Side-chain replacements in a nanobody against a Bacteroidota DUF86 domain-containing protein

The surface covered by this nanobody was a mostly helical face of a DUF86 domain-containing protein from Bacteroidota. It combined a patch of phenylalanine and leucine, a pair of threonines one helical turn apart, and a rim of charged side chains.

Target sequence: MKDRIDVSHERLTHIQKAIVEIETFAHTSNLNDFLNDSFLSSAILYQFSVIGEAIIHVETSLLEKYKYPWFKVRALRNLISHEYFNIKLDAVWDIIENDLPELKEVIETILDNEFKI

Starting nanobody: QLQLVESGGGLVQPGGSLRLSCEASGFTFSSTNSAWYRQAPGKQRELVAFISDDGDPLYADSVKGRFTISRDNAKNTVYLQMNSLRPEDTAIYYCAKVESRRGQPLKAYWGKGTPVTVSS

Computed backbone of the complex, before any changes:
Amino acid sequence: MKDRIDVSHERLTHIQKAIVEIETFAHTSNLNDFLNDSFLSSAILYQFSVIGEAIIHVETSLLEKYKYPWFKVRALRNLISHEYFNIKLDAVWDIIENDLPELKEVIETILDNEFKI
Amino acid sequence: QLQLVESGGGLVQPGGSLRLSCEASGFTFSSTNSAWYRQAPGKQRELVAFISDDGDPLYADSVKGRFTISRDNAKNTVYLQMNSLRPEDTAIYYCAKVESRRGQPLKAYWGKGTPVTVSS
């Protein structure tokens, strides 16, 4: 059975990769593409669901070392899972542009400080 | 300085196959995500296929089971194998690659496109 800290490391790595995939789609497209290409929007929303699910399995004591509104990250699971047919895609695009860079930075900081040798 | 070059497009009959290649020159990155987009005349550009740096692929529903994205990291090349081609697959196909390194801005690169025509 994996150690709890090893699980946290694994899940933080999944979050980091999901963020990079969202950024890949965002940098190869624009808001108009996102609103009008259902495959593109579904690919991005799936990655947000990966982030929201993965963060739940990261040790709370580890996250508490870092000042960040973690409740917003956990809420990504509920937003995507429970509101599939009512998702406001322009609001998701706003998250990509305005919130995702800070989340990426804090995730990378945790990975660098807690898990690099 | 970094360049993406697509090749392998052309004219093909319905039901035929083509293999598109996207070769990166000047690439020095440890990891990249890659995608194929297409745009038909007068239509909006659409995402066709994606492959992560770990090799995990995603496909648009319109091409699932017919198209396969793959990569050869030793050659800095991403492929799109297109089987059972249909007239609605007619488009200019574009390769995109995204470099991500910790502590550096994300960089996206586009090829110039390779035309594919599926016609009797």

Numbering is sequential along each chain and follows no antibody scheme. All structures and binding changes came from computational predictions of the interface, and none was measured.

At the start, the binder's framework residues L47 and A60, with F50 and L58 from CDR2, covered the target's F25, F39 and L40 between them. Binder N33 and Y37 hydrogen-bonded to target T24 and T28 respectively, while CDR3 lay over target H27 and reached E108 and D112. Each design was made from, and compared with, the best one so far, called the reference.

The first design combined S100I and A108D in CDR3, and predicted binding to the target diminished. Binder S100 had grazed target V20 and K104, and A108 had rested against target H27. The variant could not be placed reliably on the target. A branched side chain at 100 or a partly buried charge at 108 could have been responsible, but the pair did not separate them.

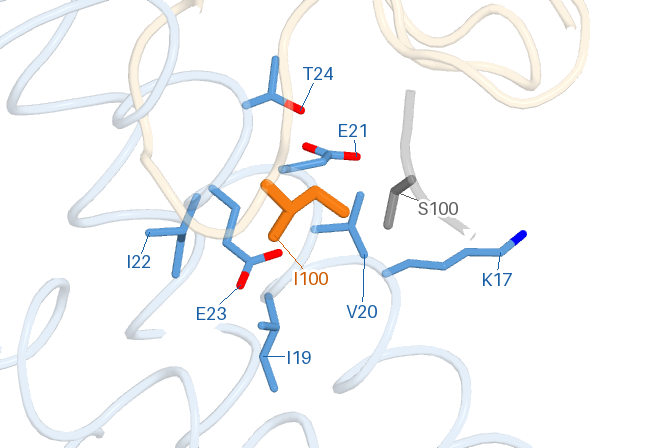
S100I overlaid on the reference pose near target V20, E23 and T24, with the old side chain gray, the new one orange and target residues blue. In every panel, a dashed line is a polar contact in that particular model; the description keeps to bonds found in a majority of the models.

With N33T in CDR1, the binder likely ranked below the reference. The asparagine had both hydrogen-bonded to target T24 and packed against it, and no dependable binding geometry emerged for the replacement. Threonine is also polar, but it is shorter and branches next to the backbone, so it may have been unable to reach the same partner.

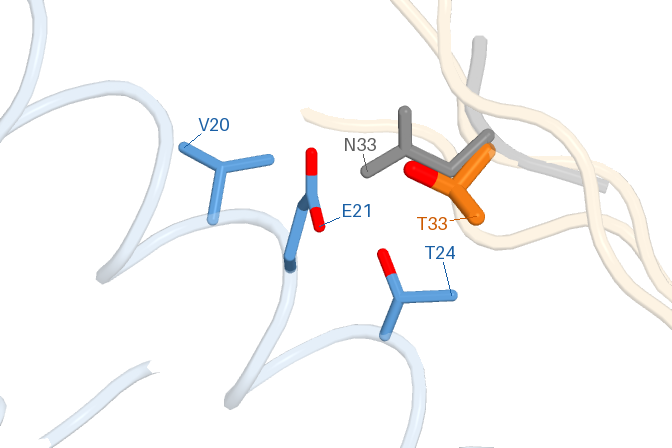
N33T overlaid on the reference pose beside target V20, E21 and T24.

In the modelled complex, S52N in CDR2 was an affinity-enhancing change. Serine had only brushed target E21, whereas asparagine hydrogen-bonded to it, probably because the longer side chain brought a donor within range. Elsewhere, binder R102 no longer sat close to the like charge of target K116. This design became the reference.

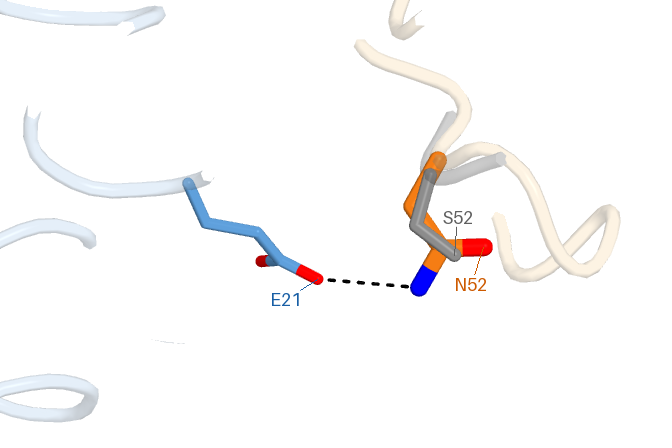
S52N beside target E21.

Against that reference, A96G lost heavily on predicted affinity. Binder A96, at the base of CDR3, had made only light contact with target T28, yet the glycine variant had no trustworthy pose. So small a contact hardly explained the loss. The methyl group may also have supported the base of the loop, where glycine would allow more backbone freedom.

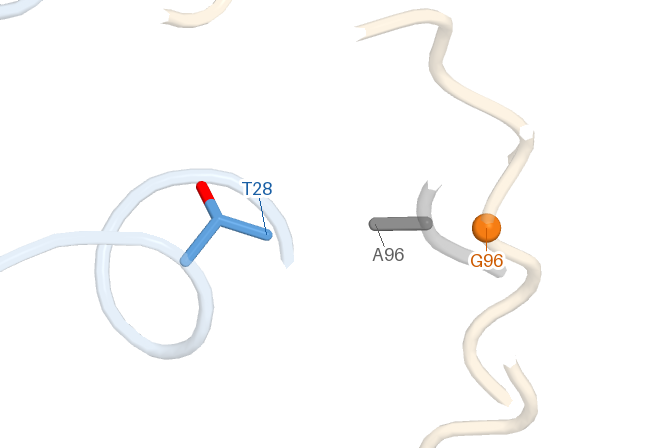
A96G beside target T28.

When A96G was paired with Q104R, also in CDR3, the predicted interaction suffered badly. Binder Q104 had no lasting target contact, A96 had just touched target T28, and the new complex was too uncertain to interpret. Since A96G alone had produced a large loss, this design said little about the arginine.

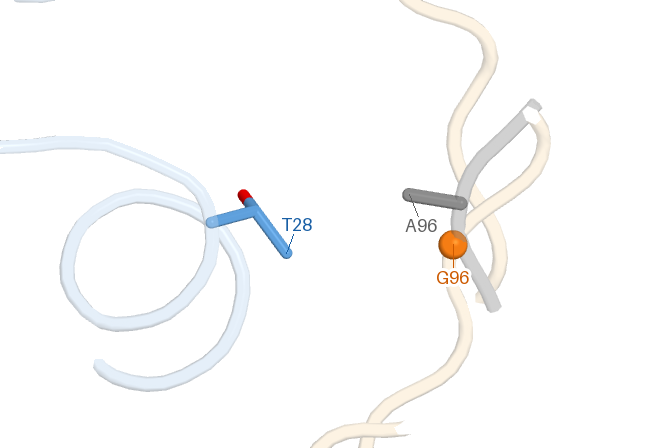
A96G in the paired design, with target T28.

Computationally, the binder carrying F50H bound far less favorably than the reference. This CDR2 phenylalanine had lain across target E21, T24 and F25, and with histidine no convincing complex formed. Histidine keeps a flat ring but is smaller and more polar, which suggested that the site depended on a broad hydrophobic face.

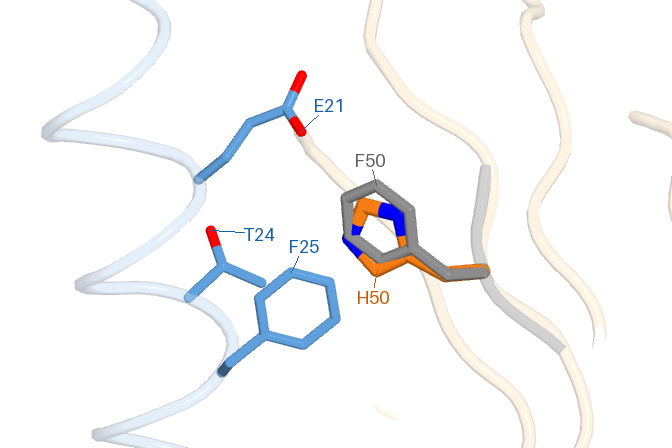
F50H overlaid on the reference pose with target E21, T24 and F25.

The next design carried F50R and R102S, and predicted binding fell sharply. Besides removing the ring from target E21, T24 and F25, it took away a CDR3 arginine that had leaned on target E108 and L111 and formed a salt bridge with D112. No reliable new contacts could be read. Either a charge in the hydrophobic patch or the missing ion pair could have hurt.

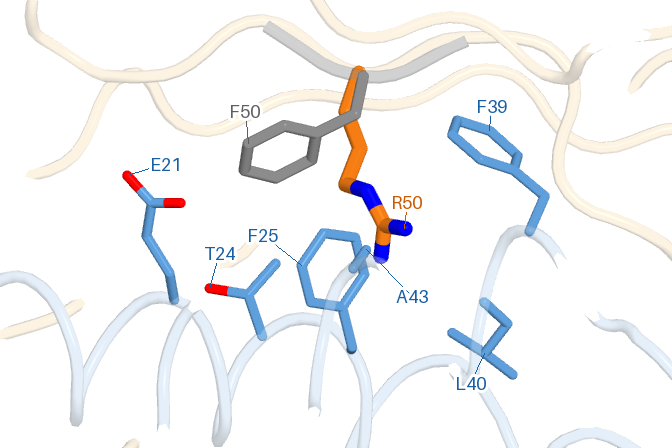
F50R overlaid on the reference pose near target E21, T24, F25, F39 and L40.

With L58Y in CDR2, the binder was expected to rank far below the reference. Leucine had sat against target F39, and the tyrosine variant found no well-defined position. An aromatic partner for phenylalanine can look attractive, but here the larger, rigid ring and its hydroxyl may not have fitted the space that leucine filled.

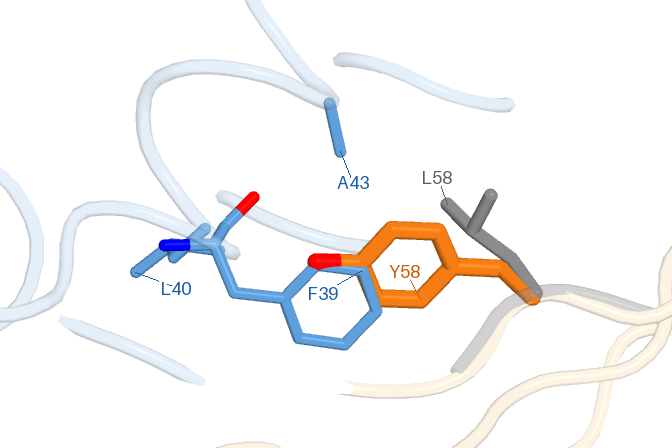
L58Y overlaid on the reference pose with target F39, L40 and A43.

Together, T32S in CDR1 and L106P in CDR3 were strongly affinity-enhancing in the prediction. Position 32 had no persistent target contact before or after, and proline at 106 packed against target E23 and H27 as leucine had. The gains appeared elsewhere in CDR3: binder V98 met target H27, R101 made a backbone hydrogen bond to target K104, and R102 added a salt bridge with target E108. Binder N52 lost its hydrogen bond to target E21.

Proline restricts the backbone and may have held the loop in a shape that suited the target, although neither replacement was tested alone. Both joined S52N in the new reference.

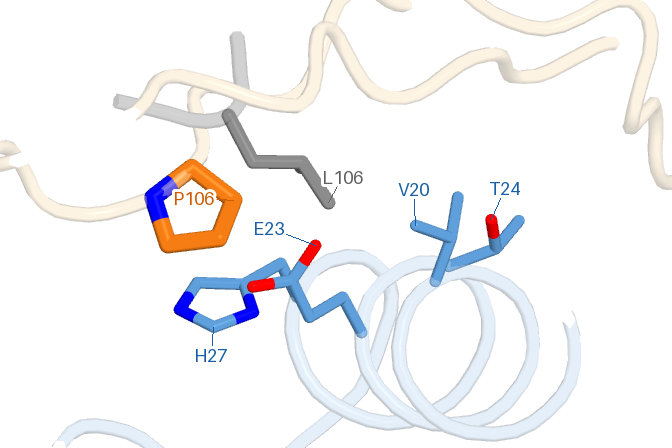
L106P with target V20, E23, T24 and H27.

Against this reference, Q104R on its own roughly tied on predicted affinity. Neither glutamine nor arginine kept up a contact with the target from this CDR3 position, so the added charge apparently had no partner. The replacement was not carried forward.

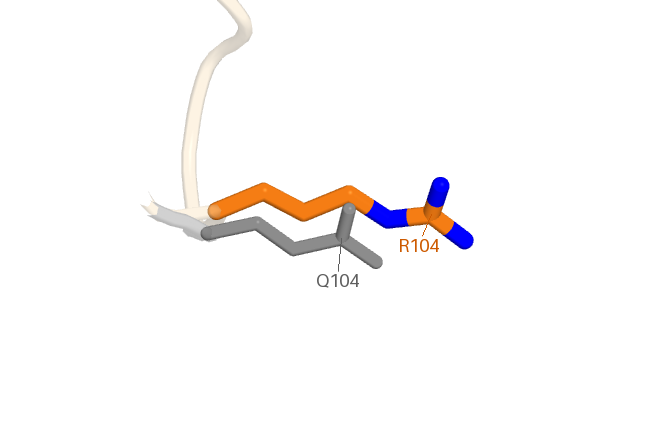
Q104R, with no target residue near enough to draw.

The modelled interaction between the target and the S100Y variant suffered severely. By now binder S100 lay against target V20 and hydrogen-bonded to E23 and K104, while the tyrosine variant could not be positioned with any certainty. Tyrosine retains a hydroxyl but carries it much farther out, so it probably both missed those partners and crowded the helix.

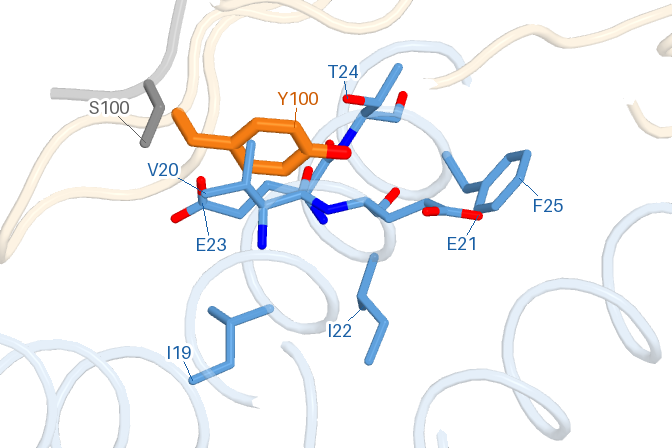
S100Y overlaid on the reference pose near target V20, E23 and T24.

The binder carrying F50D and V98I was computed to bind much less favorably than the reference. Binder F50 had covered target E21, T24 and F25, and V98 in CDR3 had fitted against target T24 and H27. No credible arrangement replaced those contacts. Aspartate would strip away hydrophobic surface and put a negative charge near target E21, though the extra carbon of isoleucine could also have contributed.

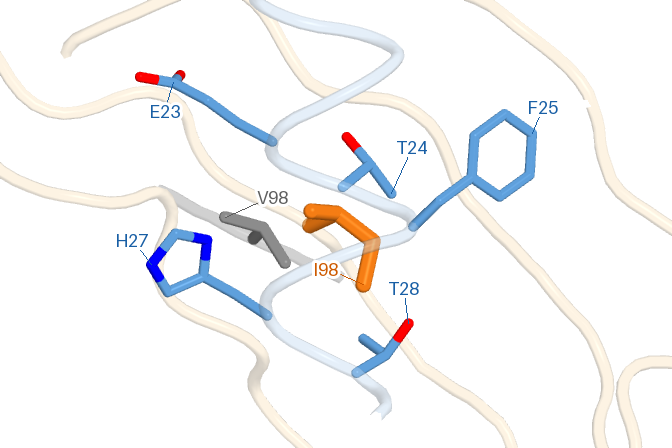
V98I overlaid on the reference pose near target T24, H27 and T28.

Another design introduced A108G in CDR3, and predicted binding was enhanced. Alanine had pressed on target H27, whereas glycine scarcely reached it. Binder W110 gained a hydrogen bond to the backbone of target T28, and N52 recovered its bond to target E21. In exchange, binder R45 lost a hydrogen bond to the target T28 backbone, S100 lost its packing with target V20, and R101 lost its backbone bond to target K104. Removing the methyl group may have let the neighboring residues settle better around the helix. This design became the reference.

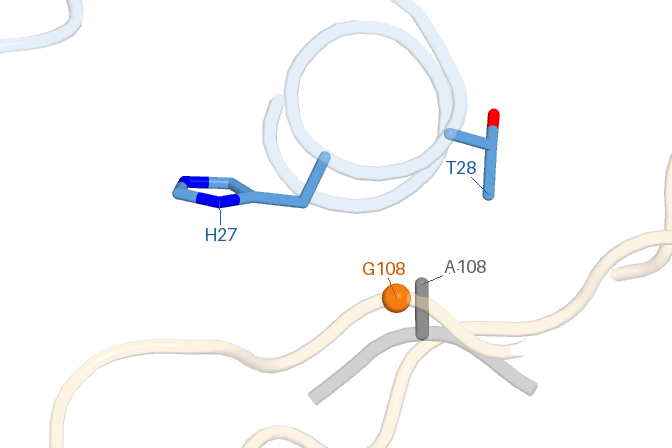
A108G with target H27 and T28.

With F50N, the binder likely ranked far below the new reference. The phenylalanine had still spanned target E21, T24 and F25, and the asparagine variant's placement was unresolved. Because a neutral amide also fared badly, unwanted charge could not be the whole explanation at this position. Loss of the large nonpolar ring fitted all four replacements.

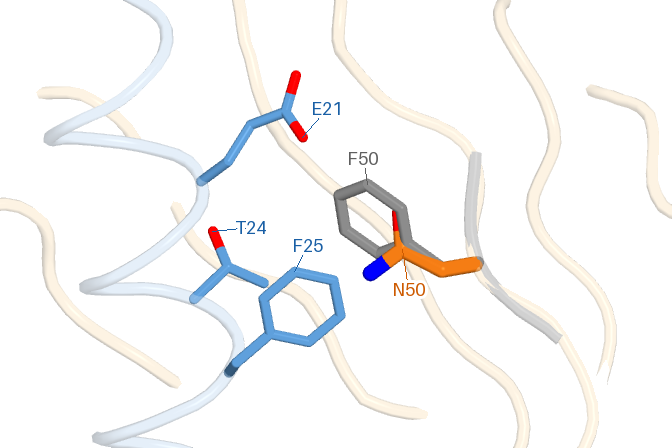
F50N overlaid on the reference pose with target E21, T24 and F25.

For the modelled complex, G108Y was a strongly affinity-reducing change. Glycine had only skimmed target H27, and tyrosine left no clear binding mode. With glycine preferred to alanine, and aspartate part of an earlier losing pair, the simplest reading was that this CDR3 position had very little room.

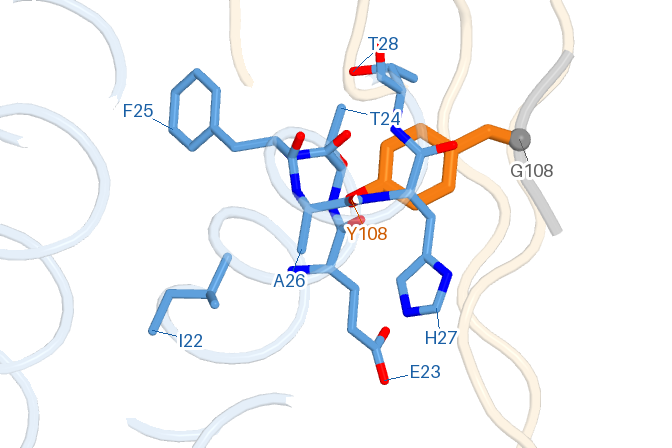
G108Y overlaid on the reference pose near target T24, H27 and T28.

Against the reference, the design with N33G and R102F lost by a wide margin on predicted affinity. Binder N33 had hydrogen-bonded to target T24, while R102 had formed salt bridges with target E105, E108 and D112 and a hydrogen bond to T109. The variant's contacts were uncertain, but neither new residue could supply those side-chain bonds. Both losses were plausible causes, and their shares were unknown.

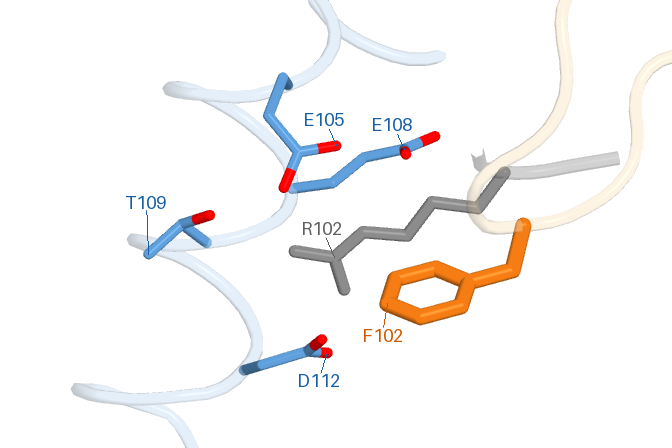
R102F overlaid on the reference pose with target E105, E108, T109 and D112.

With D54Y in CDR2 and S100Q in CDR3, the predicted interaction was essentially unaffected. Tyrosine packed against target K17 where aspartate had made a salt bridge, and binder D53 took over the ion pair. Glutamine traded serine's hydrogen bonds with target E23 and K104 for one to the backbone of target V20, and binder N52 lost its contacts with target E21. Gains and losses may have cancelled, and neither replacement was kept.

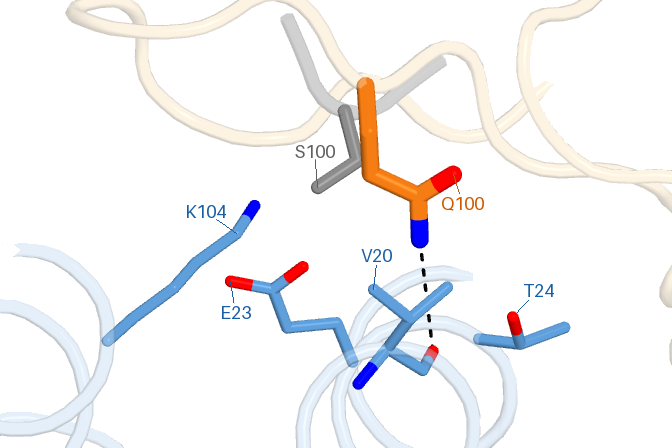
S100Q with target V20, E23, T24 and K104.

The best design overall carried T32S, S52N, L106P and A108G. It was predicted to bind far better than the starting nanobody, and its interface was modelled with confidence.

Final nanobody: QLQLVESGGGLVQPGGSLRLSCEASGFTFSSSNSAWYRQAPGKQRELVAFINDDGDPLYADSVKGRFTISRDNAKNTVYLQMNSLRPEDTAIYYCAKVESRRGQPPKGYWGKGTPVTVSS

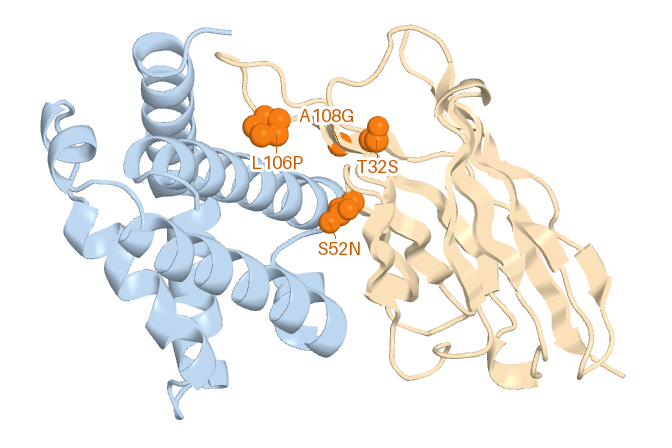
The whole final complex, with the target pale blue, the binder pale orange and the side chains that differ from the start as orange spheres.

Taken together, the predictions favored a binder that covered the target's hydrophobic patch with well-fitted nonpolar side chains: phenylalanine at 50 over target F25 and leucine at 58 on target F39. Every design with a polar or charged residue at 50 fared much worse, as did tyrosine at 58. Binder Y37, R45, L47, A60 and W110 supplied framework contacts, but were never varied.

Around that patch, the favored polar residues had the reach and charge to meet specific partners. These were asparagine at 33 for target T24, asparagine at 52 for target E21, and serine at 100 for target E23 and K104, although glutamine at 100 was tolerated alongside D54Y. An aspartate at 54, or at 53 in that variant, paired with target K17. Arginine at 102 matched the target's acidic E105, E108 and D112, though it was only ever replaced as part of a pair.

Near target H27 and T28, the predictions favored a compact CDR3, with alanine at 96, valine retained at 98, proline at 106 (introduced with T32S) and glycine at 108. They argued against tyrosine at 100 or 108, and against treating glycine as a general way to make room, since the same alanine-to-glycine replacement that helped at 108 was very costly at 96.